User: The target is phosphoribosylformylglycinamidine synthase subunit PurS from Synechococcus sp. TMED19.

Target sequence: MARFHARVQVQLRPSVLDPAGEATRAAAAGLGVEGLQTLRIGKAVELSLDADSEDLAREQVQLLCARLLANPVTENWTMSLEEQKA

Starting minibinder: SAYLEEMREIYKEIEAHEKLGKQYGEQFQSRLEKLEEADEEGDEAMELVLYFMMLEEKEDFELAVAEDENQ

A model of the two together, with the target as the first chain:
């Protein structure tokens, strides 16, 4: 049994409108940030879990990403996994 | 459940939008199907999580509508 740390990024697919990102990009001009070409907002999820192996930990995090954290219609996700030393 | 009934009404509103209803309706429907499953199973924790995720999707839709009306 080991403890793992996962970092998950969930973002809208490139073809999907990101209204919060567009609103943020427009607001940035008012702060003097010029030349901002694109801005997209996603979700960062950090978690830890105990698992018997890295392969099992990866499977569990992938299940969480695919079935709960990301909406499969509009979102992609990526993850990284790192064993934590006790 | 009250969560499910509320989200079904919101789905009808989103789906009815002439321009934005397809994308946002499909997104919302994906979560609504899972909410229906959670309700049938009595999984209250899953219902609550899905409810808040769907509120976030509703707010994205409302922002998109406001942006479209200002064009």
């Amino acid at each position: 049994m080991a403890r793992f740390h996962a970092r998950v990024q969930v973002q809208l697919r490139p073809s999907v409108l990101d209204p919060a990102g567009e609103a943020t990009r427009a607001a940035a001009a008012g702060l003097g940030v010029e030349g901002l070409q694109t801005l997209r907002i996603g979700k960062a999820v950090e978690l830890s879990l105990d698992a018997d192996s890295e392969d099992l930990a990866r499977e569990q995090v992938q299940l969480l990403c695919a079935r709960l954290l990301a909406n499969p219609v509009t979102e992609n996700w990526t993850m990284s996994l790192e064993e934590q030393k006790a | 459940s009250a969560y499910l009934e509320e989200m079904r009404e919101i789905y009808k509103e989103i789906e009815a939008h002439e321009k934005l209803g397809k994308q946002y309706g499909e997104q919302f429907q994906s979560r609504l199907e899972k909410l229906e499953e959670a309700d049938e199973e009595g999984d209250e924790a899953m219902e609550l999580v899905l409810y808040f995720m769907m509120l976030e999707e509703k707010e994205d839709f409302e922002l998109a509508v406001a942006e479209d009306e200002n064009q």

Expert: All structures and outcomes here are computed predictions, with no experiment to confirm them.

User: The first mutant has Q27->M, V49->A and M53->F. Binder Q27, on helix 2, hydrogen-bonds to and rests against target T74, and makes a backbone hydrogen bond with target N71. Binder V49 and M53, on helix 3, lie against target L68. What happens?

Expert: It is more likely to bind, by the model, and becomes the baseline. M27 loses the hydrogen bond to T74 but keeps the other contacts. A49 only grazes L68, while F53 covers both L68 and target L69. Elsewhere, binder E57 settles against N71, near target E75, and binder A64 eases off target P19. The aromatic ring's broader hydrophobic contact may help, though no substitution is isolated.

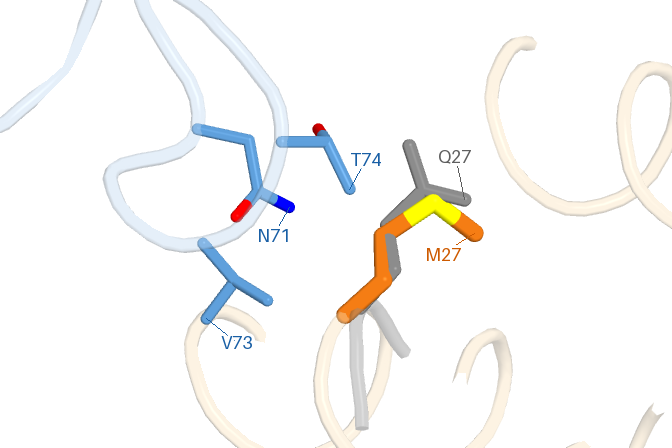
Q27->M beside target N71, V73 and T74, with the old side chain gray, the new one orange and target residues blue. These views use one predicted model apiece and draw its polar contacts as dashes; the text goes by what most predictions agree on, which may be fewer bonds.

User: What about M27->Y, S30->T and D60->E? M27 touches target N71 and T74, S30 hydrogen-bonds to N71, and D60 brushes target P19.

Expert: The model rates this mutant less likely to bind, so the baseline stays. It has no reliable placement on the target, which leaves the cause open.

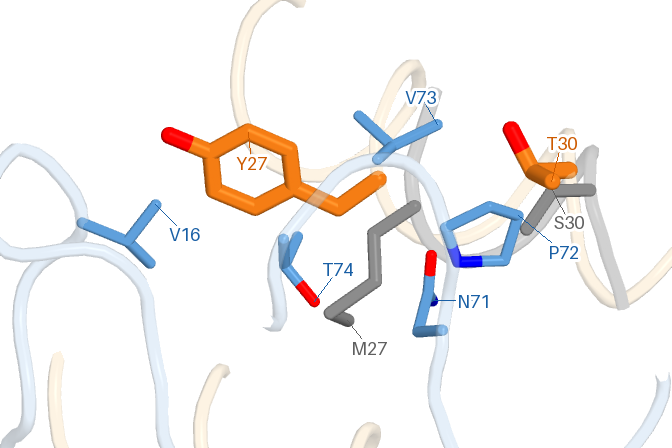
M27->Y and S30->T near target N71, P72, V73 and T74.

User: Take Q23->M, F53->S and E57->L. Q23 grazes target V16 and L17, F53 covers target L68 and L69, and E57 hydrogen-bonds to target N71.

Expert: Binding becomes far less likely in the model, and no dependable pose emerges. Serine offers little hydrophobic surface and leucine's side chain cannot hydrogen-bond, so either could contribute.

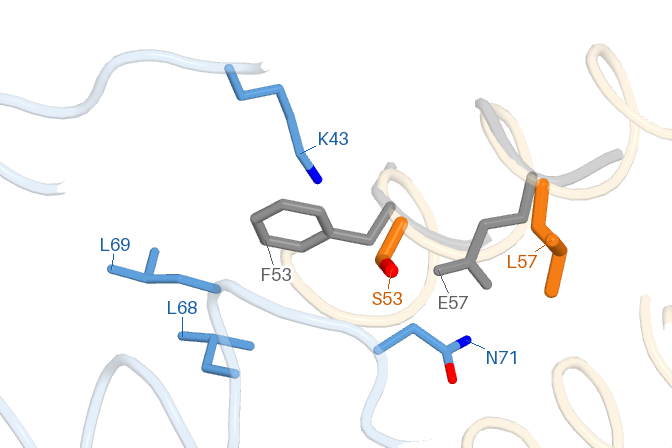
F53->S and E57->L overlaid on the baseline pose, with target K43, L68, L69 and N71.

User: And Y11->L? Y11 sits on helix 1, without lasting target contact.

Expert: This mutant is about as likely to bind, by the model, and is not carried forward. Leucine also stays clear of the target, presumably why little changes.

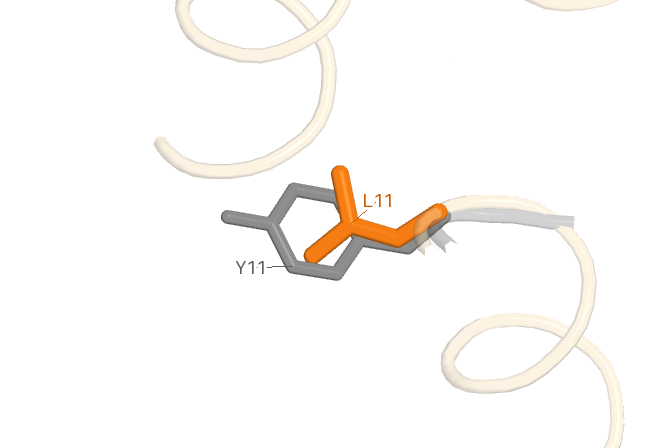
Y11->L, with no target residue close enough to draw.

User: What does A49->P do, where alanine lightly touches target L68?

Expert: It makes the design less likely to bind, according to the model. Proline still grazes L68, but binder E57 sits less snugly against target N71. Proline lacks a backbone NH and may disturb helix 3, which carries both positions.

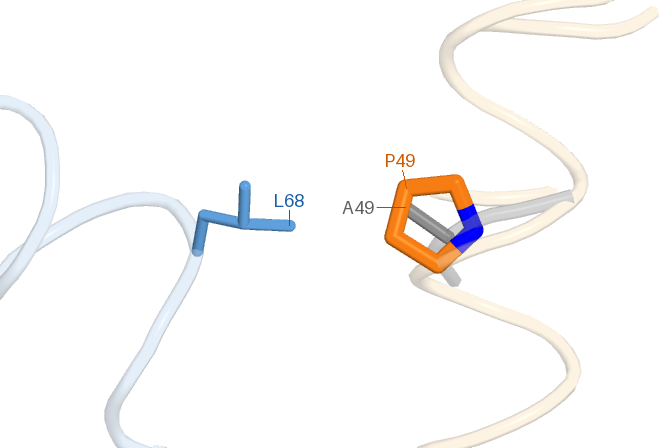
A49->P beside target L68.

User: Consider E26->M, R31->K and L63->W. E26 skims target V73. R31 hydrogen-bonds to the backbone of target L68 and leans on target N71, near target K43. L63 rests on target P19 and A20.

Expert: By the model, this mutant is much less likely to bind, and its placement is uncertain. Lysine may miss arginine's backbone bond, or tryptophan may be too bulky, but the effects cannot be separated here.

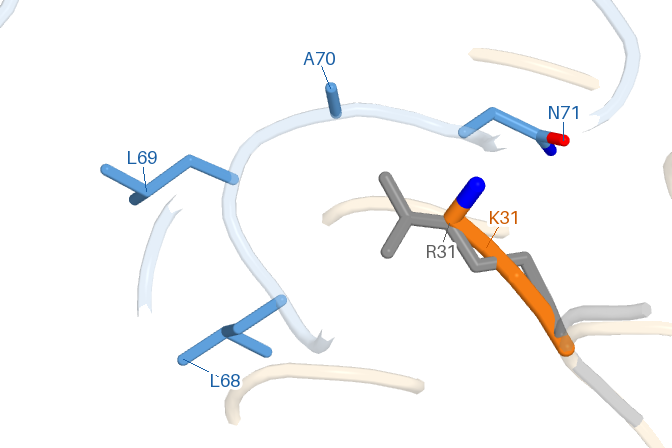
R31->K overlaid on the baseline pose, with target L68, L69, A70 and N71.

User: How about R31->L, L63->F and A64->S? R31 engages target L68 and N71, L63 meets target P19 and A20, and A64 brushes target L17 and P19.

Expert: The modelled likelihood of binding falls steeply, with no trustworthy pose. Leucine cannot supply arginine's side-chain hydrogen bond, although the other substitutions may matter too.

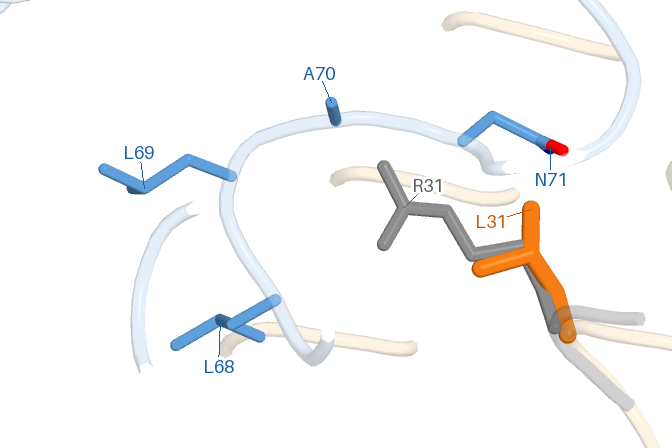
R31->L overlaid on the baseline pose, with target L68, L69, A70 and N71.

User: What of Q23->F, E57->I and E67->Q? Q23 skims target V16 and L17, E57 bonds to target N71, and E67 just reaches target E22.

Expert: This combination is far less likely to bind, by the model, which cannot place it reliably. Losing the polar partner for N71 is one plausible cause.

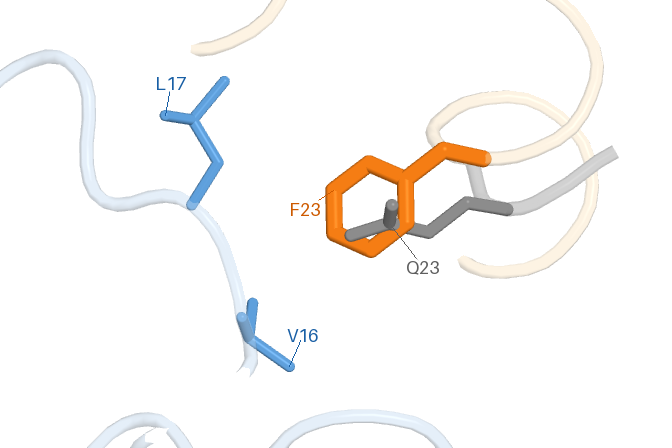
Q23->F beside target V16 and L17.

User: Next are L20->F, A45->T and F53->Q. L20 and A45 have no consistent target contact, while F53 lies across target L68 and L69.

Expert: The model finds binding much less likely and gives no convincing pose. Polar glutamine probably suits two leucines poorly, as serine might, though the accompanying substitutions could also affect the binder's fold.

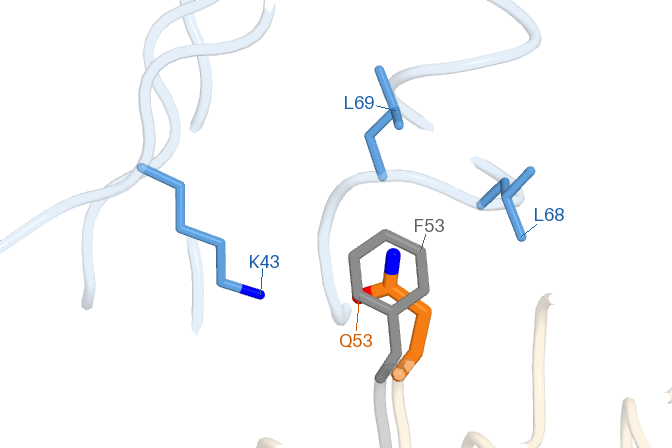
F53->Q near target K43, L68 and L69.

User: What about L63->Y alone? This helix 3 leucine contacts target P19 and A20.

Expert: The mutant is less likely to bind, by the model. Tyrosine keeps P19 but loses A20, suggesting that its large, flat ring fits this stretch of target helix less well than leucine.

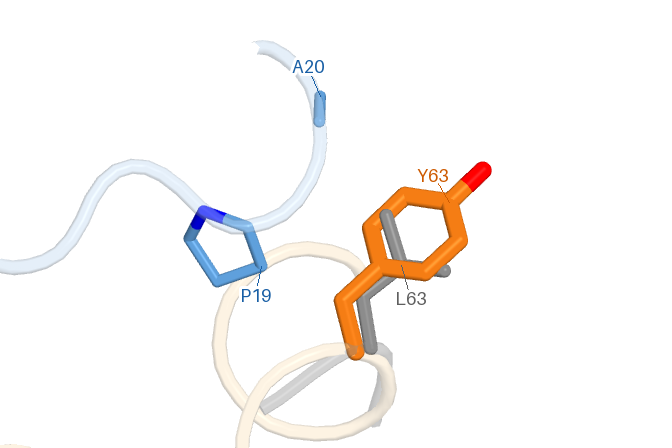
L63->Y beside target P19 and A20.

User: And Y51->R? Y51 is on helix 3 and makes no sustained target contact.

Expert: The model judges it more likely to bind, so R51 joins the baseline. Arginine makes no sustained contact either. Binder A64 now rests on target P19, while binder E57 keeps its hydrogen bond to target N71 but no longer presses against it or sits near the like charge of target E75. The effect may be indirect, as contacts at position 51 do not explain it.

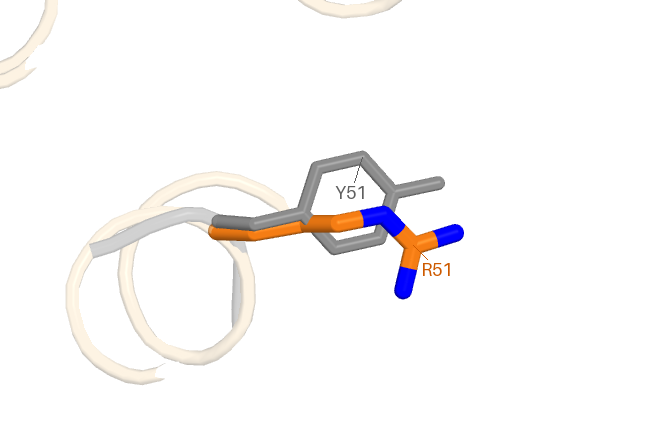
Y51->R, with no target residue near enough to show.

User: What happens with E57->L by itself? E57 hydrogen-bonds to target N71.

Expert: Predicted binding is far less likely, and the pose becomes unreliable. The likely reason is that glutamate can accept a hydrogen bond from the asparagine amide, whereas leucine's side chain cannot.

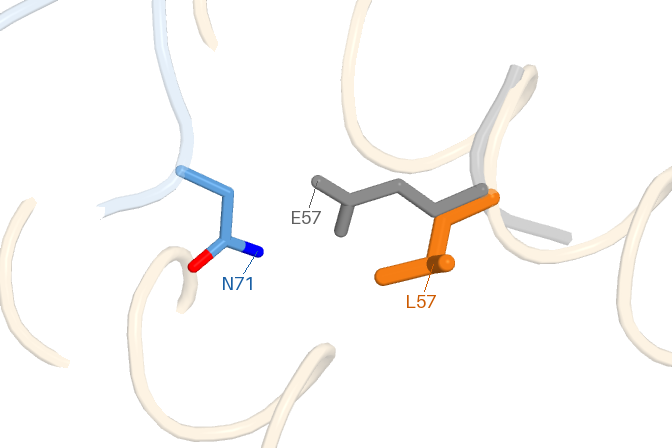
E57->L beside target N71.

User: Consider M27->Y, E56->Y and E57->Q. M27 contacts target N71 and T74, E56 grazes target K43, and E57 bonds to N71.

Expert: This mutant is much less likely to bind, by the model, with no clear placement. Glutamine can still hydrogen-bond, so either it replaces glutamate poorly or the tyrosines interfere; this mutant cannot tell those apart.

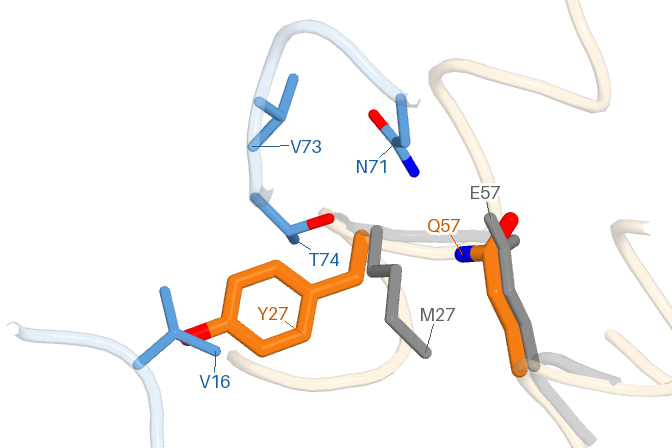
M27->Y and E57->Q near target V16, N71, V73 and T74.

User: What does K34->E do? K34, on helix 2, lies near target R67, another positive charge.

Expert: It leaves the design far less likely to bind in the model. Both E34 and binder E37 form salt bridges with R67, so the contacts do not explain the drop. An attractive charge pair is no guarantee of a better prediction.

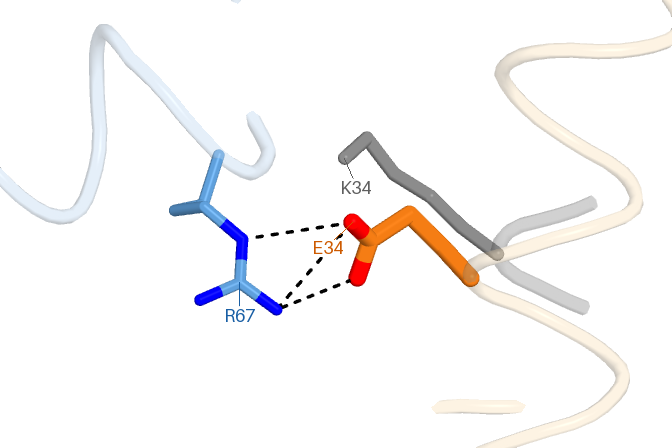
K34->E beside target R67.

User: And Y24->L? Y24, on helix 2, makes glancing contact with target L17 and P19.

Expert: The model makes binding much less likely and finds no dependable pose. Such light contacts hardly account for this; perhaps the ring supports the arrangement of the binder's helices.

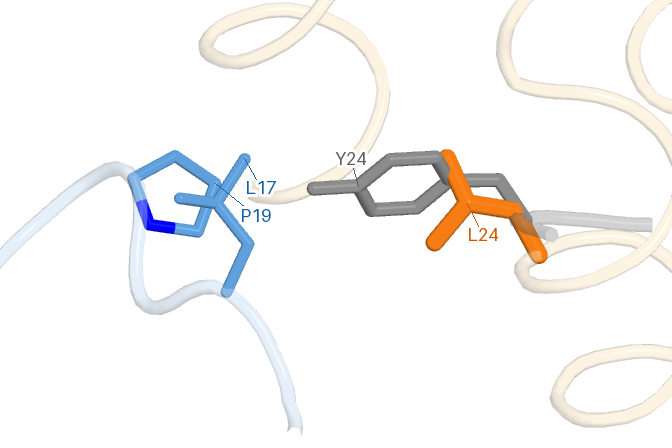
Y24->L near target L17 and P19.

User: How about E67->I? In this baseline E67, near the end of helix 3, has no persistent target contact.

Expert: This mutant is more likely to bind, by the model, and becomes the baseline. I67 lies against target P19 and E22, and binder L63 now reaches target A23. The branched nonpolar side chain appears to extend the hydrophobic patch along the target helix.

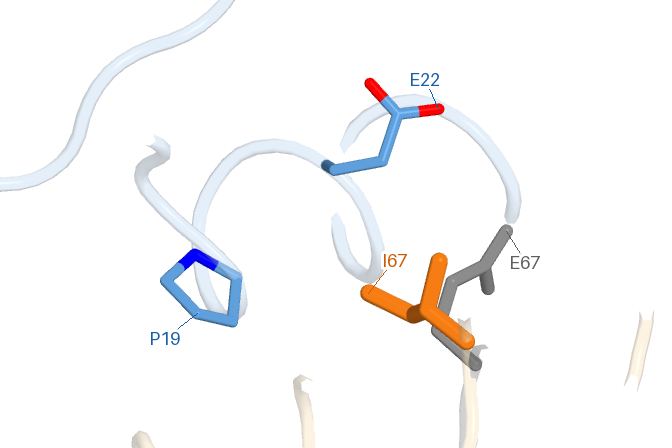
E67->I beside target P19 and E22.

User: Take E26->S, R31->K and I67->V. E26 brushes target V73, R31 engages target L68 and N71, and I67 meets target P19 and E22.

Expert: Binding is far less likely by the model's account, and the placement is doubtful. Shorter side chains at 31 and 67 could weaken separate contact patches, but no single cause is established.

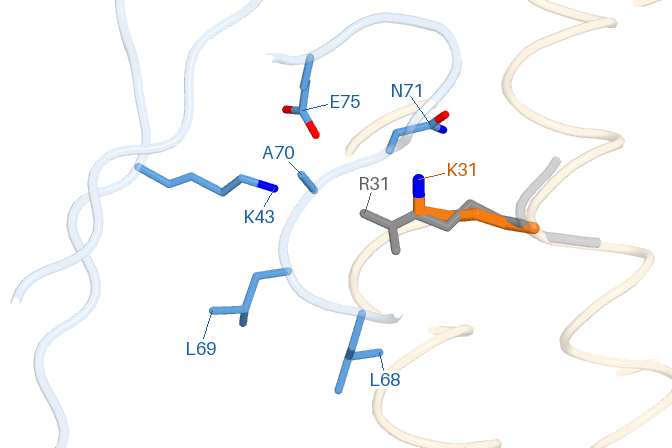
R31->K overlaid on the baseline pose, with target residues including K43, L68 and N71.

User: What about E57->P, replacing the glutamate that bonds to target N71?

Expert: The model rates it much less likely to bind. P57 makes no stable target contact, and binder A49, L63 and I67 loosen from target L68, A23 and E22, respectively. Binder S30 gains contact with target V73, and binder E56 forms a salt bridge with target K43 while nearing the like-charged target E75. The lost hydrogen bond and a distorted helix 3 probably outweigh any gains.

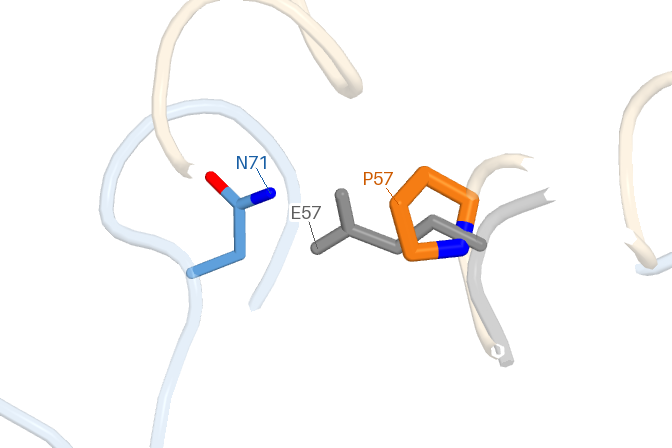
E57->P beside target N71.

User: And R31->K alone? R31 bonds to the backbone of target L68 and rests on target N71, near target K43.

Expert: By the model, the mutant is far less likely to bind, with no reliable pose. Lysine keeps the positive charge, so arginine's reach and flat, hydrogen-bonding guanidinium group are probably what matter.

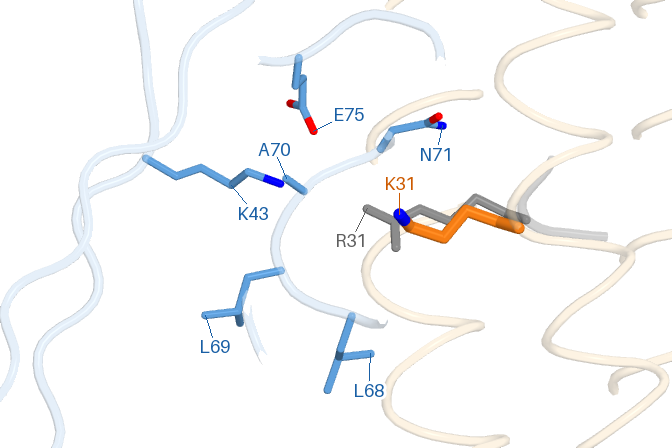
R31->K near target K43, L68, L69, A70, N71 and E75.

User: Which design comes out best, and what does this target want?

Expert: The best carries Q27->M, V49->A, Y51->R, M53->F and E67->I. It is far more likely to bind than the start, by the model, and its interface is confidently predicted.

Final sequence: SAYLEEMREIYKEIEAHEKLGKQYGEMFQSRLEKLEEADEEGDEAMELALRFFMLEEKEDFELAVAIDENQ

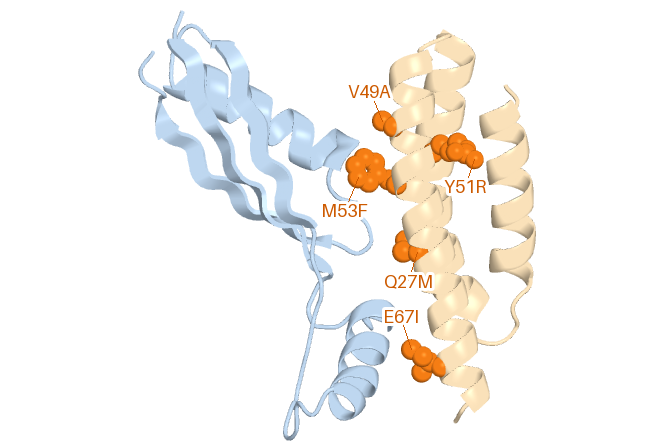
The final complex, with the target pale blue, the binder pale orange and side chains that differ from the start as orange spheres.

The predictions favor specific polar contacts around the target's N71 loop, flanked by hydrophobic ones. Single substitutions support binder R31, which bonds to the target L68 backbone, and binder E57, which bonds to N71. Binder M27 covers target T74, while binder A49, L50 and F53 gather around target L68, with F53 also reaching L69; the substitutions at 27, 49 and 53 share their credit. Along the target helix from P19 to A23, the model prefers aliphatic side chains, as in binder L63, A64 and I67.

The predictions also favor keeping binder Y24, K34 and R51, although their contacts do not show why. They argue against lysine at 31, leucine at 57, tyrosine at 63, charge reversal at 34 and proline at 49 or 57. Polar residues at 53 and tyrosine at 27 look unfavorable too, but that evidence comes only from combined substitutions.